Client: The target is the phage tail terminator protein from uncultured Lamprocystis sp.

Target sequence: MTATPLREHWWGCAAALEDRIRTLLPAGWRVTQSKDLAGILDQAQQVDTVHLVPLGTAVVQSNARGAISTMTQRWGLVFAVAAAGDLTGARQRDRAGPVIPTVLTGLMGWSPQAGWGPLSLAAAPGADVATESFAYYPFAFEVTAVLTA

Starting binder: DEEIEFLFKVFIKILEFFMKVADNFEEQLKNFSEEELENLLEALQKVKKEEGSSEDLDELEKKIIKAIEEKRRSR

Predicted complex (target, then binder):
């Protein structure tokens, strides 16, 4: 999938992001786009899955004439895993542990092209949450594009 | 049951994370159903009781309550 410029499609990088993540994922993992955070909750039983969700767009800078705006768009990635009977969290970490850095490093510095700049990692979780059955590992990326009149 | 309770508790931590980084976080909360918001509020209150309160959890709680109130007014 190829990206579409921002002036033609507000979420024109989405298909390229999904395709890139799919290419980076090992066999048995899926990537899916979620409309919003509620969509992730509604699909919570999909495990070994990366949920890609748009998190809004902001104006970073406009020139004095207002004809050019630099925009940032944030995208959430939520890695979802399940491991029955995982009292210590070790199985969940072993299942997600190699996948997370592969996907993150494959996106960091990578550009969807078509006017979209390279992705940068904007947020990573500060502490892991161990569960007996489910784990979600959230991350946020930021991408820049220029909108011209 | 217990798996559903764990899901909502884990999702409170997801919401806490994205509250700080999503440019459209309040809009995100409007996309949950009233029932989902009520379950999230219950799970958040259990997290506060079991793990302690924080400024982030208190802020998230206020936003969830506001979203519930807005849904009730829109019915």
């Amino acid at each position: 999938m190829t990206a579409t410029p921002l002036r033609e499609h507000w979420w024109g990088c989405a298909a390229a992001l999904e395709d890139r993540i799919r290419t980076l994922l090992p066999a048995g993992w899926r990537v899916t786009q979620s409309k919003d955070l509620a969509g992730i909750l509604d699909q919570a039983q999909q495990v070994d899955t990366v949920h890609l969700v748009p998190l809004g767009t902001a104006v970073v800078q406009s020139n004095a004439r207002g004809a050019i705006s630099t925009m940032t768009q944030r995208w959430g990635l939520v890695f979802a895993v399940a491991a029955a009977g995982d009292l210590t969290g070790a199985r969940q970490r072993d299942r997600a542990g190699p996948v997370i850095p592969t996907v993150l490093t494959g996106l960091m510095g990578w550009s969807p092209q078509a006017g979209w700049g390279p992705l940068s990692l904007a947020a990573a979780p500060g502490a892991d949450v161990a569960t007996e059955s489910f784990a979600y590992y959230p991350f946020a990326f930021e991408v820049t594009a220029v909108l011209t009149a | 049951d217990e798996e559903i309770e764990f899901l909502f508790k884990v999702f409170i931590k997801i919401l806490e994370f994205f509250m700080k980084v999503a440019d459209n976080f309040e809009e995100q909360l409007k996309n949950f159903s009233e029932e989902e918001l009520e379950n999230l509020l219950e799970a958040l209150q259990k997290v506060k009781k079991e793990e302690g309160s924080s400024e982030d959890l208190d802020e998230l709680e206020k936003k969830i309550i506001k979203a519930i109130e807005e849904k009730r007014r829109s019915r």

Consultant: Every structure and outcome here is a model's prediction, not an experimental measurement.

Client: The first trial changes the binder's Phe11 to Leu, Phe17 to Leu, Asn24 to Asp and Gln28 to Gly. What's the predicted effect on binding?

Consultant: Strongly negative, so the starting design remains the current lead. In the first helix, the smaller leucines reach less: position 11 loses the target's Ile40 and Tyr136, and position 17 its Pro125 and Phe139. Hydrogen bonds from loop position 24 and second-helix position 28 to the target's backbone also vanish. Any of these losses could matter.

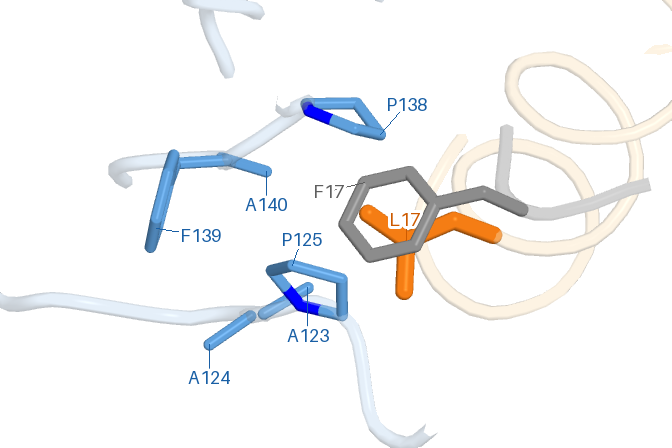
Phe17 to Leu near the target's Ala123, Pro125 and Pro138, with the old side chain gray, the new orange and target residues blue. In every panel, a dashed line is a polar contact in that particular model; the text goes by what most predictions agree on, which may be fewer bonds.

Client: Is Lys13 to Trp expected to impair binding?

Consultant: No, predicted binding is intact, though the mutation isn't kept. Either side chain rests against the target's Val129 from the first helix, and the large ring finds no further partner.

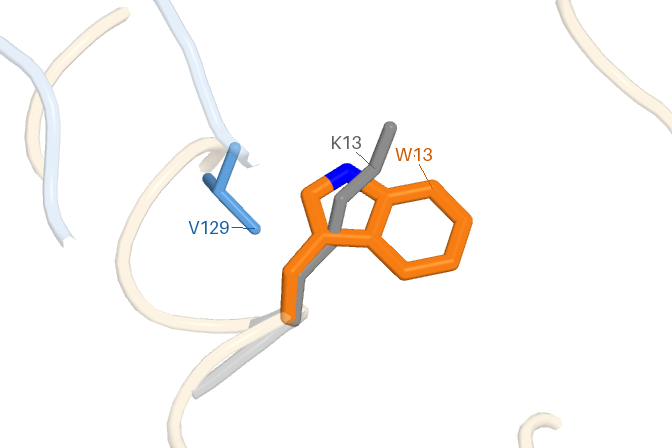
Lys13 to Trp beside the target's Val129.

Client: Would Glu3 to Leu, Leu7 to Asn, Phe18 to Lys and Ala22 to Tyr together be predicted to bind better or worse than the current lead?

Consultant: Much worse, and the binder can't be placed reliably. In the current lead, Glu3 only grazes the target, Leu7 meets its Leu41, Ala44 and Tyr136, and Ala22 its Leu55. Phe18, in the first helix, sits among the target's Leu37, Leu55, Gly76, Val78 and Pro138. A charge in that greasy pocket is plausibly costly, but the trial doesn't isolate it.

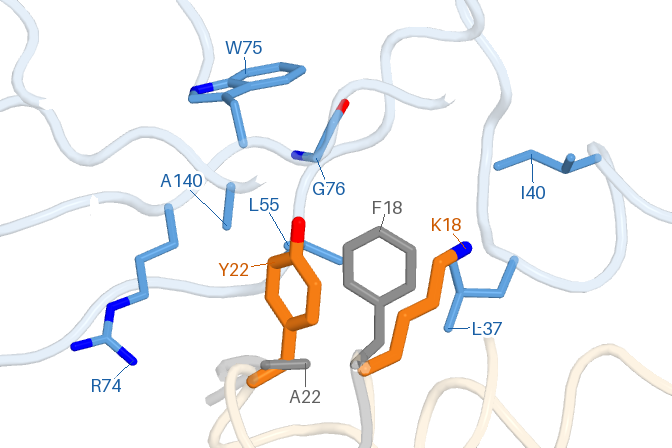
Phe18 to Lys and Ala22 to Tyr, overlaid on the earlier design's pose near the target's Leu37, Leu55 and Arg74.

Client: I'm considering ordering a variant with Leu7 to Ile, Val21 to Trp, Asp23 to Trp and Gln28 to Val. How does it compare?

Consultant: Worse; predicted binding drops. The tryptophans, at the first helix's end and in the following loop, touch more of the target, including Ala122 and Thr72. But Ile7 makes only glancing contact, Val28 cannot form glutamine's hydrogen bonds, and the binder's Phe25 and Phe32 leave the target's Leu37. The added contact apparently doesn't compensate.

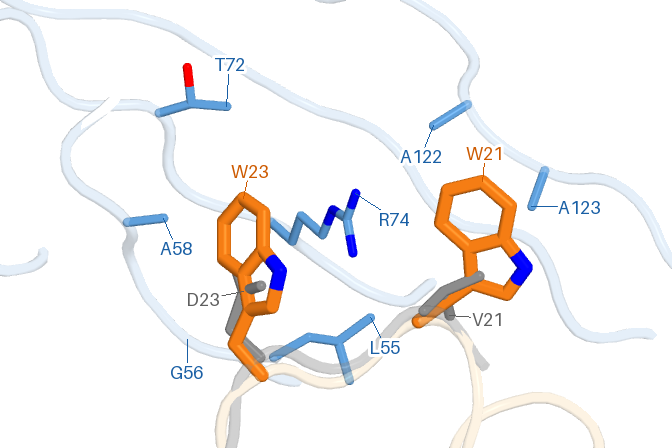
Asp23 to Trp and Val21 to Trp near the target's Leu55, Arg74 and Ala123.

Client: Is the Phe32 to Arg variant predicted to be a stronger binder?

Consultant: No, weaker. From the loop after the second helix, Phe32 covers the target's Leu37, Ala38 and Leu41. Arginine gains a salt bridge to the target's Asp36 but abandons both leucines, suggesting that their nonpolar cover matters more.

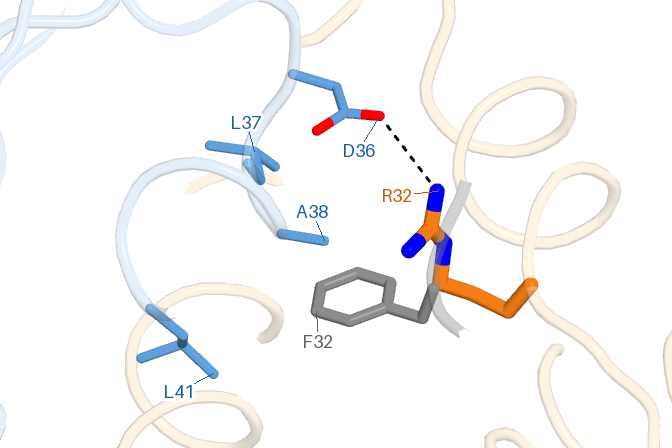
Phe32 to Arg near the target's Asp36, Leu37 and Leu41.

Client: What effect is predicted for Phe18 to Trp?

Consultant: Very negative. The larger ring reaches the target's Ile40 and Val53 but leaves Gly76, while the binder's Phe11 loses the target's Tyr136 and its Ile14 loses Pro138. I infer that tryptophan fits the pocket poorly and disturbs its neighbors.

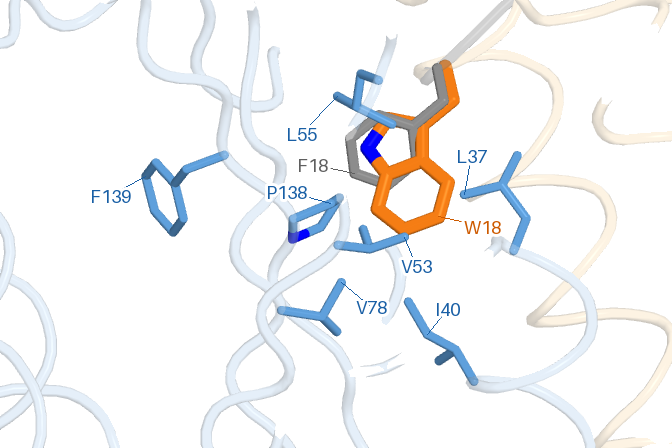
Phe18 to Trp among the target's Leu37, Ile40, Val53 and Pro138.

Client: Does Phe32 to Tyr impair binding?

Consultant: Yes, in the prediction. The ring keeps the target's Ala38 and Leu41 but loses Leu37, as arginine did. Even an added hydroxyl seems to upset the fit on this nonpolar patch.

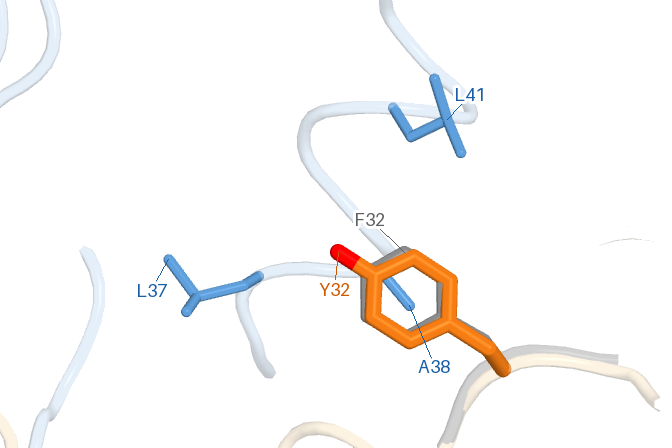
Phe32 to Tyr beside the target's Leu37, Ala38 and Leu41.

Client: Would Phe8 to Pro, Phe17 to Glu, Asp23 to Pro and Gln28 to Asn bind better or worse?

Consultant: Far worse, by prediction. Pro8 loses the target's Leu41 and may distort the first helix. Glu17 puts a charge on a nonpolar surface and gives up the target's Ala123, Ala124 and Phe139. Pro23 loses a backbone hydrogen bond to the target's Leu55, while Asn28 now bonds there instead of to Leu37 and Pro54. The blame can't be divided.

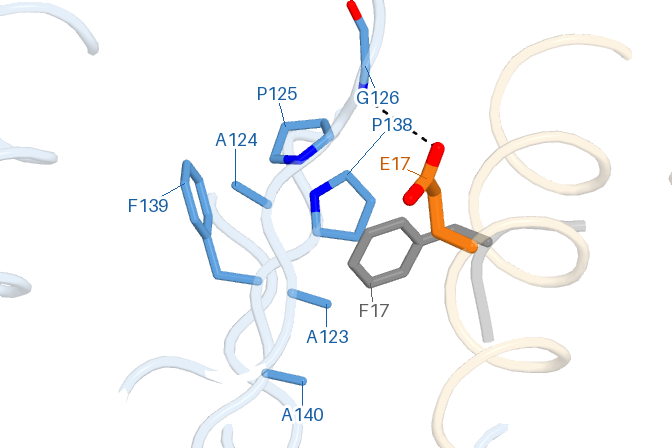
Phe17 to Glu near the target's Ala123, Pro125 and Pro138.

Client: Would Phe18 to Gln be worth ordering?

Consultant: Predicted binding falls sharply, and no dependable docking arrangement emerges. With only this residue changed, the likely cause is a polar amide replacing the ring that fills the hydrophobic pocket.

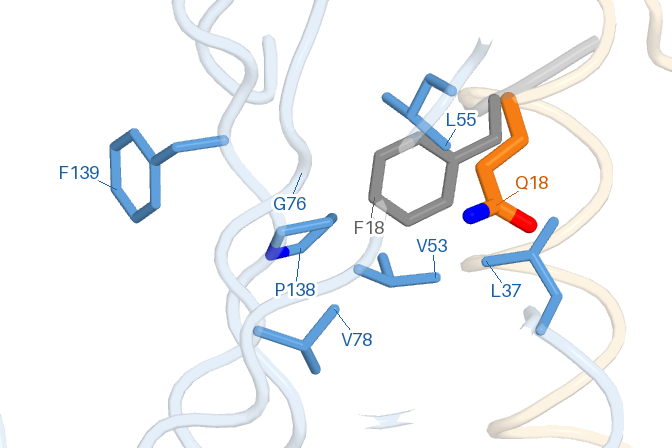
Phe18 to Gln, overlaid on the earlier design's pose among the target's Leu37, Leu55, Val78 and Pro138.

Client: Do Glu3 to Asp, Ile14 to Leu, Phe18 to Leu and Glu36 to Gly make a stronger binder?

Consultant: No, the predicted binding is much weaker. Leu14 adds the target's Val78, but Leu18 retains only Leu37, and neither Asp3 nor Gly36 holds a lasting contact. That fits position 18 needing shape as well as greasiness, though the other mutations may contribute.

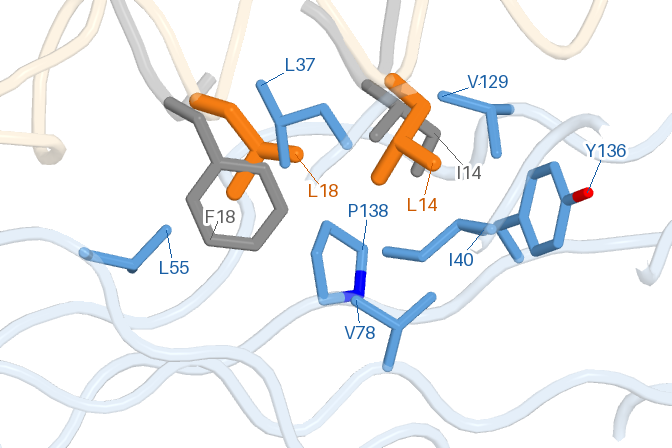
Phe18 to Leu and Ile14 to Leu near the target's Leu37, Val78 and Pro138.

Client: What's the expected effect of Glu36 to Asp?

Consultant: Neutral, so the current lead stays. This third-helix residue still touches the target's Leu41 and still holds a negative charge near its Asp42, so any repulsion presumably persists.

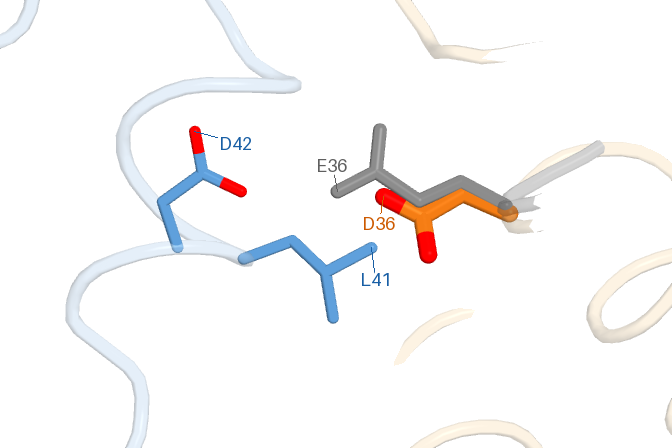
Glu36 to Asp beside the target's Leu41 and Asp42.

Client: Do Phe11 to Tyr, Ala22 to Val, Asp23 to Ser and Asn31 to Leu impair binding?

Consultant: Yes, severely in the prediction. Tyr11 bonds to the backbone of the target's Leu37 but loses Tyr136. Val22 still touches the target's Leu55, yet the binder's Ser23 and Asn24 lose their backbone bonds to it, and Leu31 cannot hydrogen-bond to the target's Asp36. The loosened loop is one possible cause.

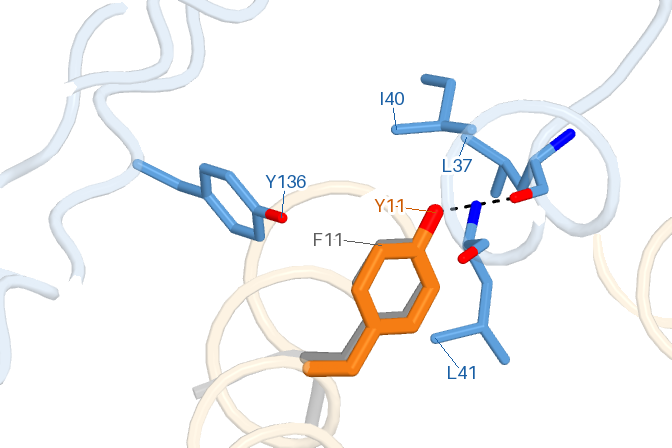
Phe11 to Tyr near the target's Leu37, Ile40, Leu41 and Tyr136.

Client: Would Phe11 to Trp bind better or worse than the current lead?

Consultant: Better, as modelled, and it becomes the current lead. Tryptophan keeps the target's Ile40 and Leu41 and trades Tyr136 for Leu37. Its broad ring probably covers this hydrophobic helix face more fully.

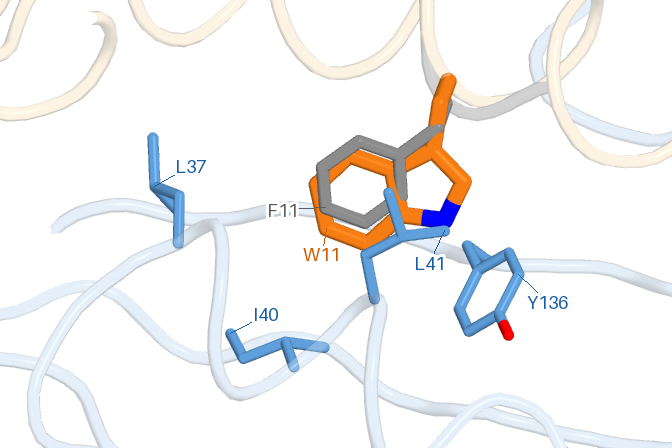
Phe11 to Trp near the target's Leu37, Ile40, Leu41 and Tyr136.

Client: If I order Ile12 to Val on that background, should I expect better or worse binding?

Consultant: Neither; the prediction is about the same, and Ile12 stays. Neither residue engages the target from this first-helix position, so losing a methyl group probably matters little.

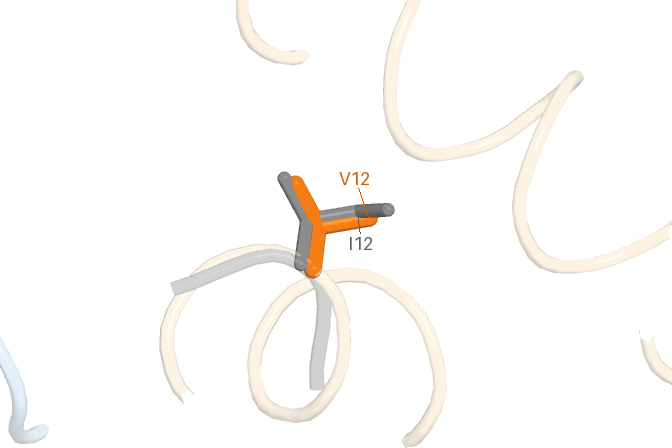
Ile12 to Val, with no target residue near enough to draw.

Client: Do Phe6 to Lys, Phe8 to Tyr, Asp23 to Pro and Glu36 to Gln give a stronger binder?

Consultant: Yes, stronger by prediction, and all four join the current lead. Early in the first helix, Phe6 only skimmed the target, whereas Lys6 forms a salt bridge with its Glu132. Gln36 replaces a like-charge pairing with a hydrogen bond to the target's Asp42, and Tyr8 keeps its Leu41. Pro23 gives up a backbone bond but nestles against the target's Leu55 and Arg74. Better charge matching is plausible, though no single mutation can be credited.

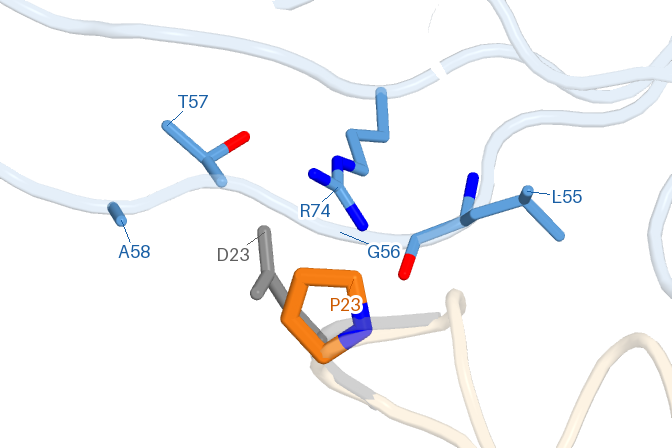
Asp23 to Pro near the target's Leu55, Gly56 and Arg74.

Client: What's the predicted effect of Lys6 to Tyr, Leu7 to Met, Trp11 to Tyr and Phe32 to Met?

Consultant: Strongly negative. The salt bridge to the target's Glu132 disappears, Met7 loses its Leu41 and Tyr136, and Met32 keeps only its Ala38. Tyr11 retains tryptophan's partners and adds a backbone bond, so the damage may lie elsewhere.

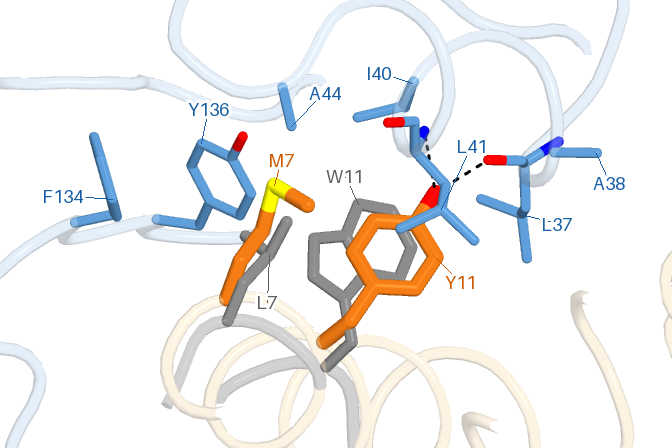
Trp11 to Tyr and Leu7 to Met near the target's Leu37, Leu41 and Tyr136.

Client: Do Val10 to Phe, Trp11 to Val, Val21 to Glu and Phe32 to Ile impair binding?

Consultant: Yes, predicted binding is greatly impaired. Glu21 gains a salt bridge to the target's Arg74, and Phe10, in the first helix, swaps the target's Phe134 for Ala135. But little Val11 reaches only the target's Leu41, and Ile32 also loses Leu37. Uncovering that helix face may outweigh the new charge pair.

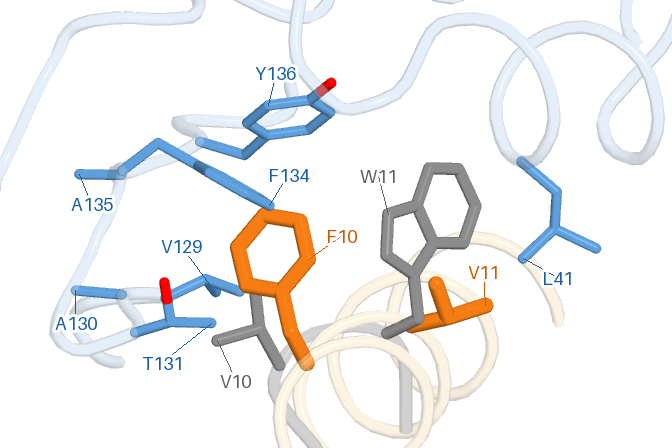
Val10 to Phe and Trp11 to Val near the target's Leu41, Val129 and Tyr136.

Client: Which design comes out best, and what does this target want?

Consultant: The best predicted binder carries Lys6, Tyr8, Trp11, Pro23 and Gln36, and its interface is modelled with confidence: DEEIEKLYKVWIKILEFFMKVAPNFEEQLKNFSEEQLENLLEALQKVKKEEGSSEDLDELEKKIIKAIEEKRRSR

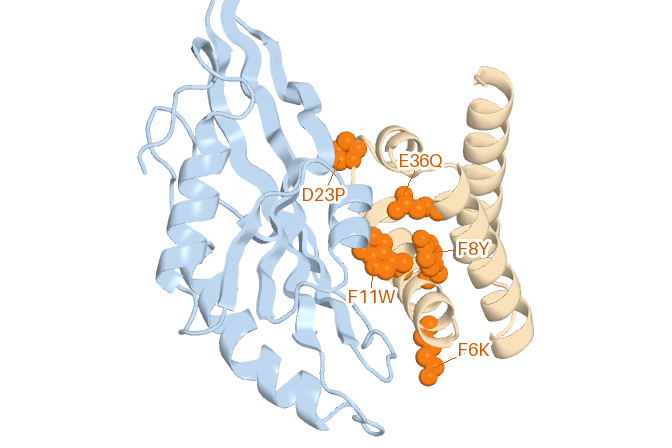
The whole final complex, with the target pale blue, the binder pale orange and side chains that differ from the start as orange spheres.

Consultant: The predictions favor a hydrophobic core built on the binder's Phe18 in the pocket between the target's Leu37, Leu55, Val78 and Pro138, with Trp11 and Phe32 covering the target's Leu37 and Leu41. Single mutations support all three choices.

On evidence from combined mutations, they also favor keeping the binder's Leu7 and Phe17 against nonpolar surface, and the hydrogen bonds from Asn24 and Gln28 to the target's backbone. At the edges, they lean toward a positive residue at position 6, facing the target's Glu132, and a neutral amide at 36, facing its Asp42. Positions 12 and 13 tolerate the substitutions tried.

They argue against making position 18 polar, larger or smaller, shrinking position 11, or giving up hydrophobic cover at position 32 for a salt bridge.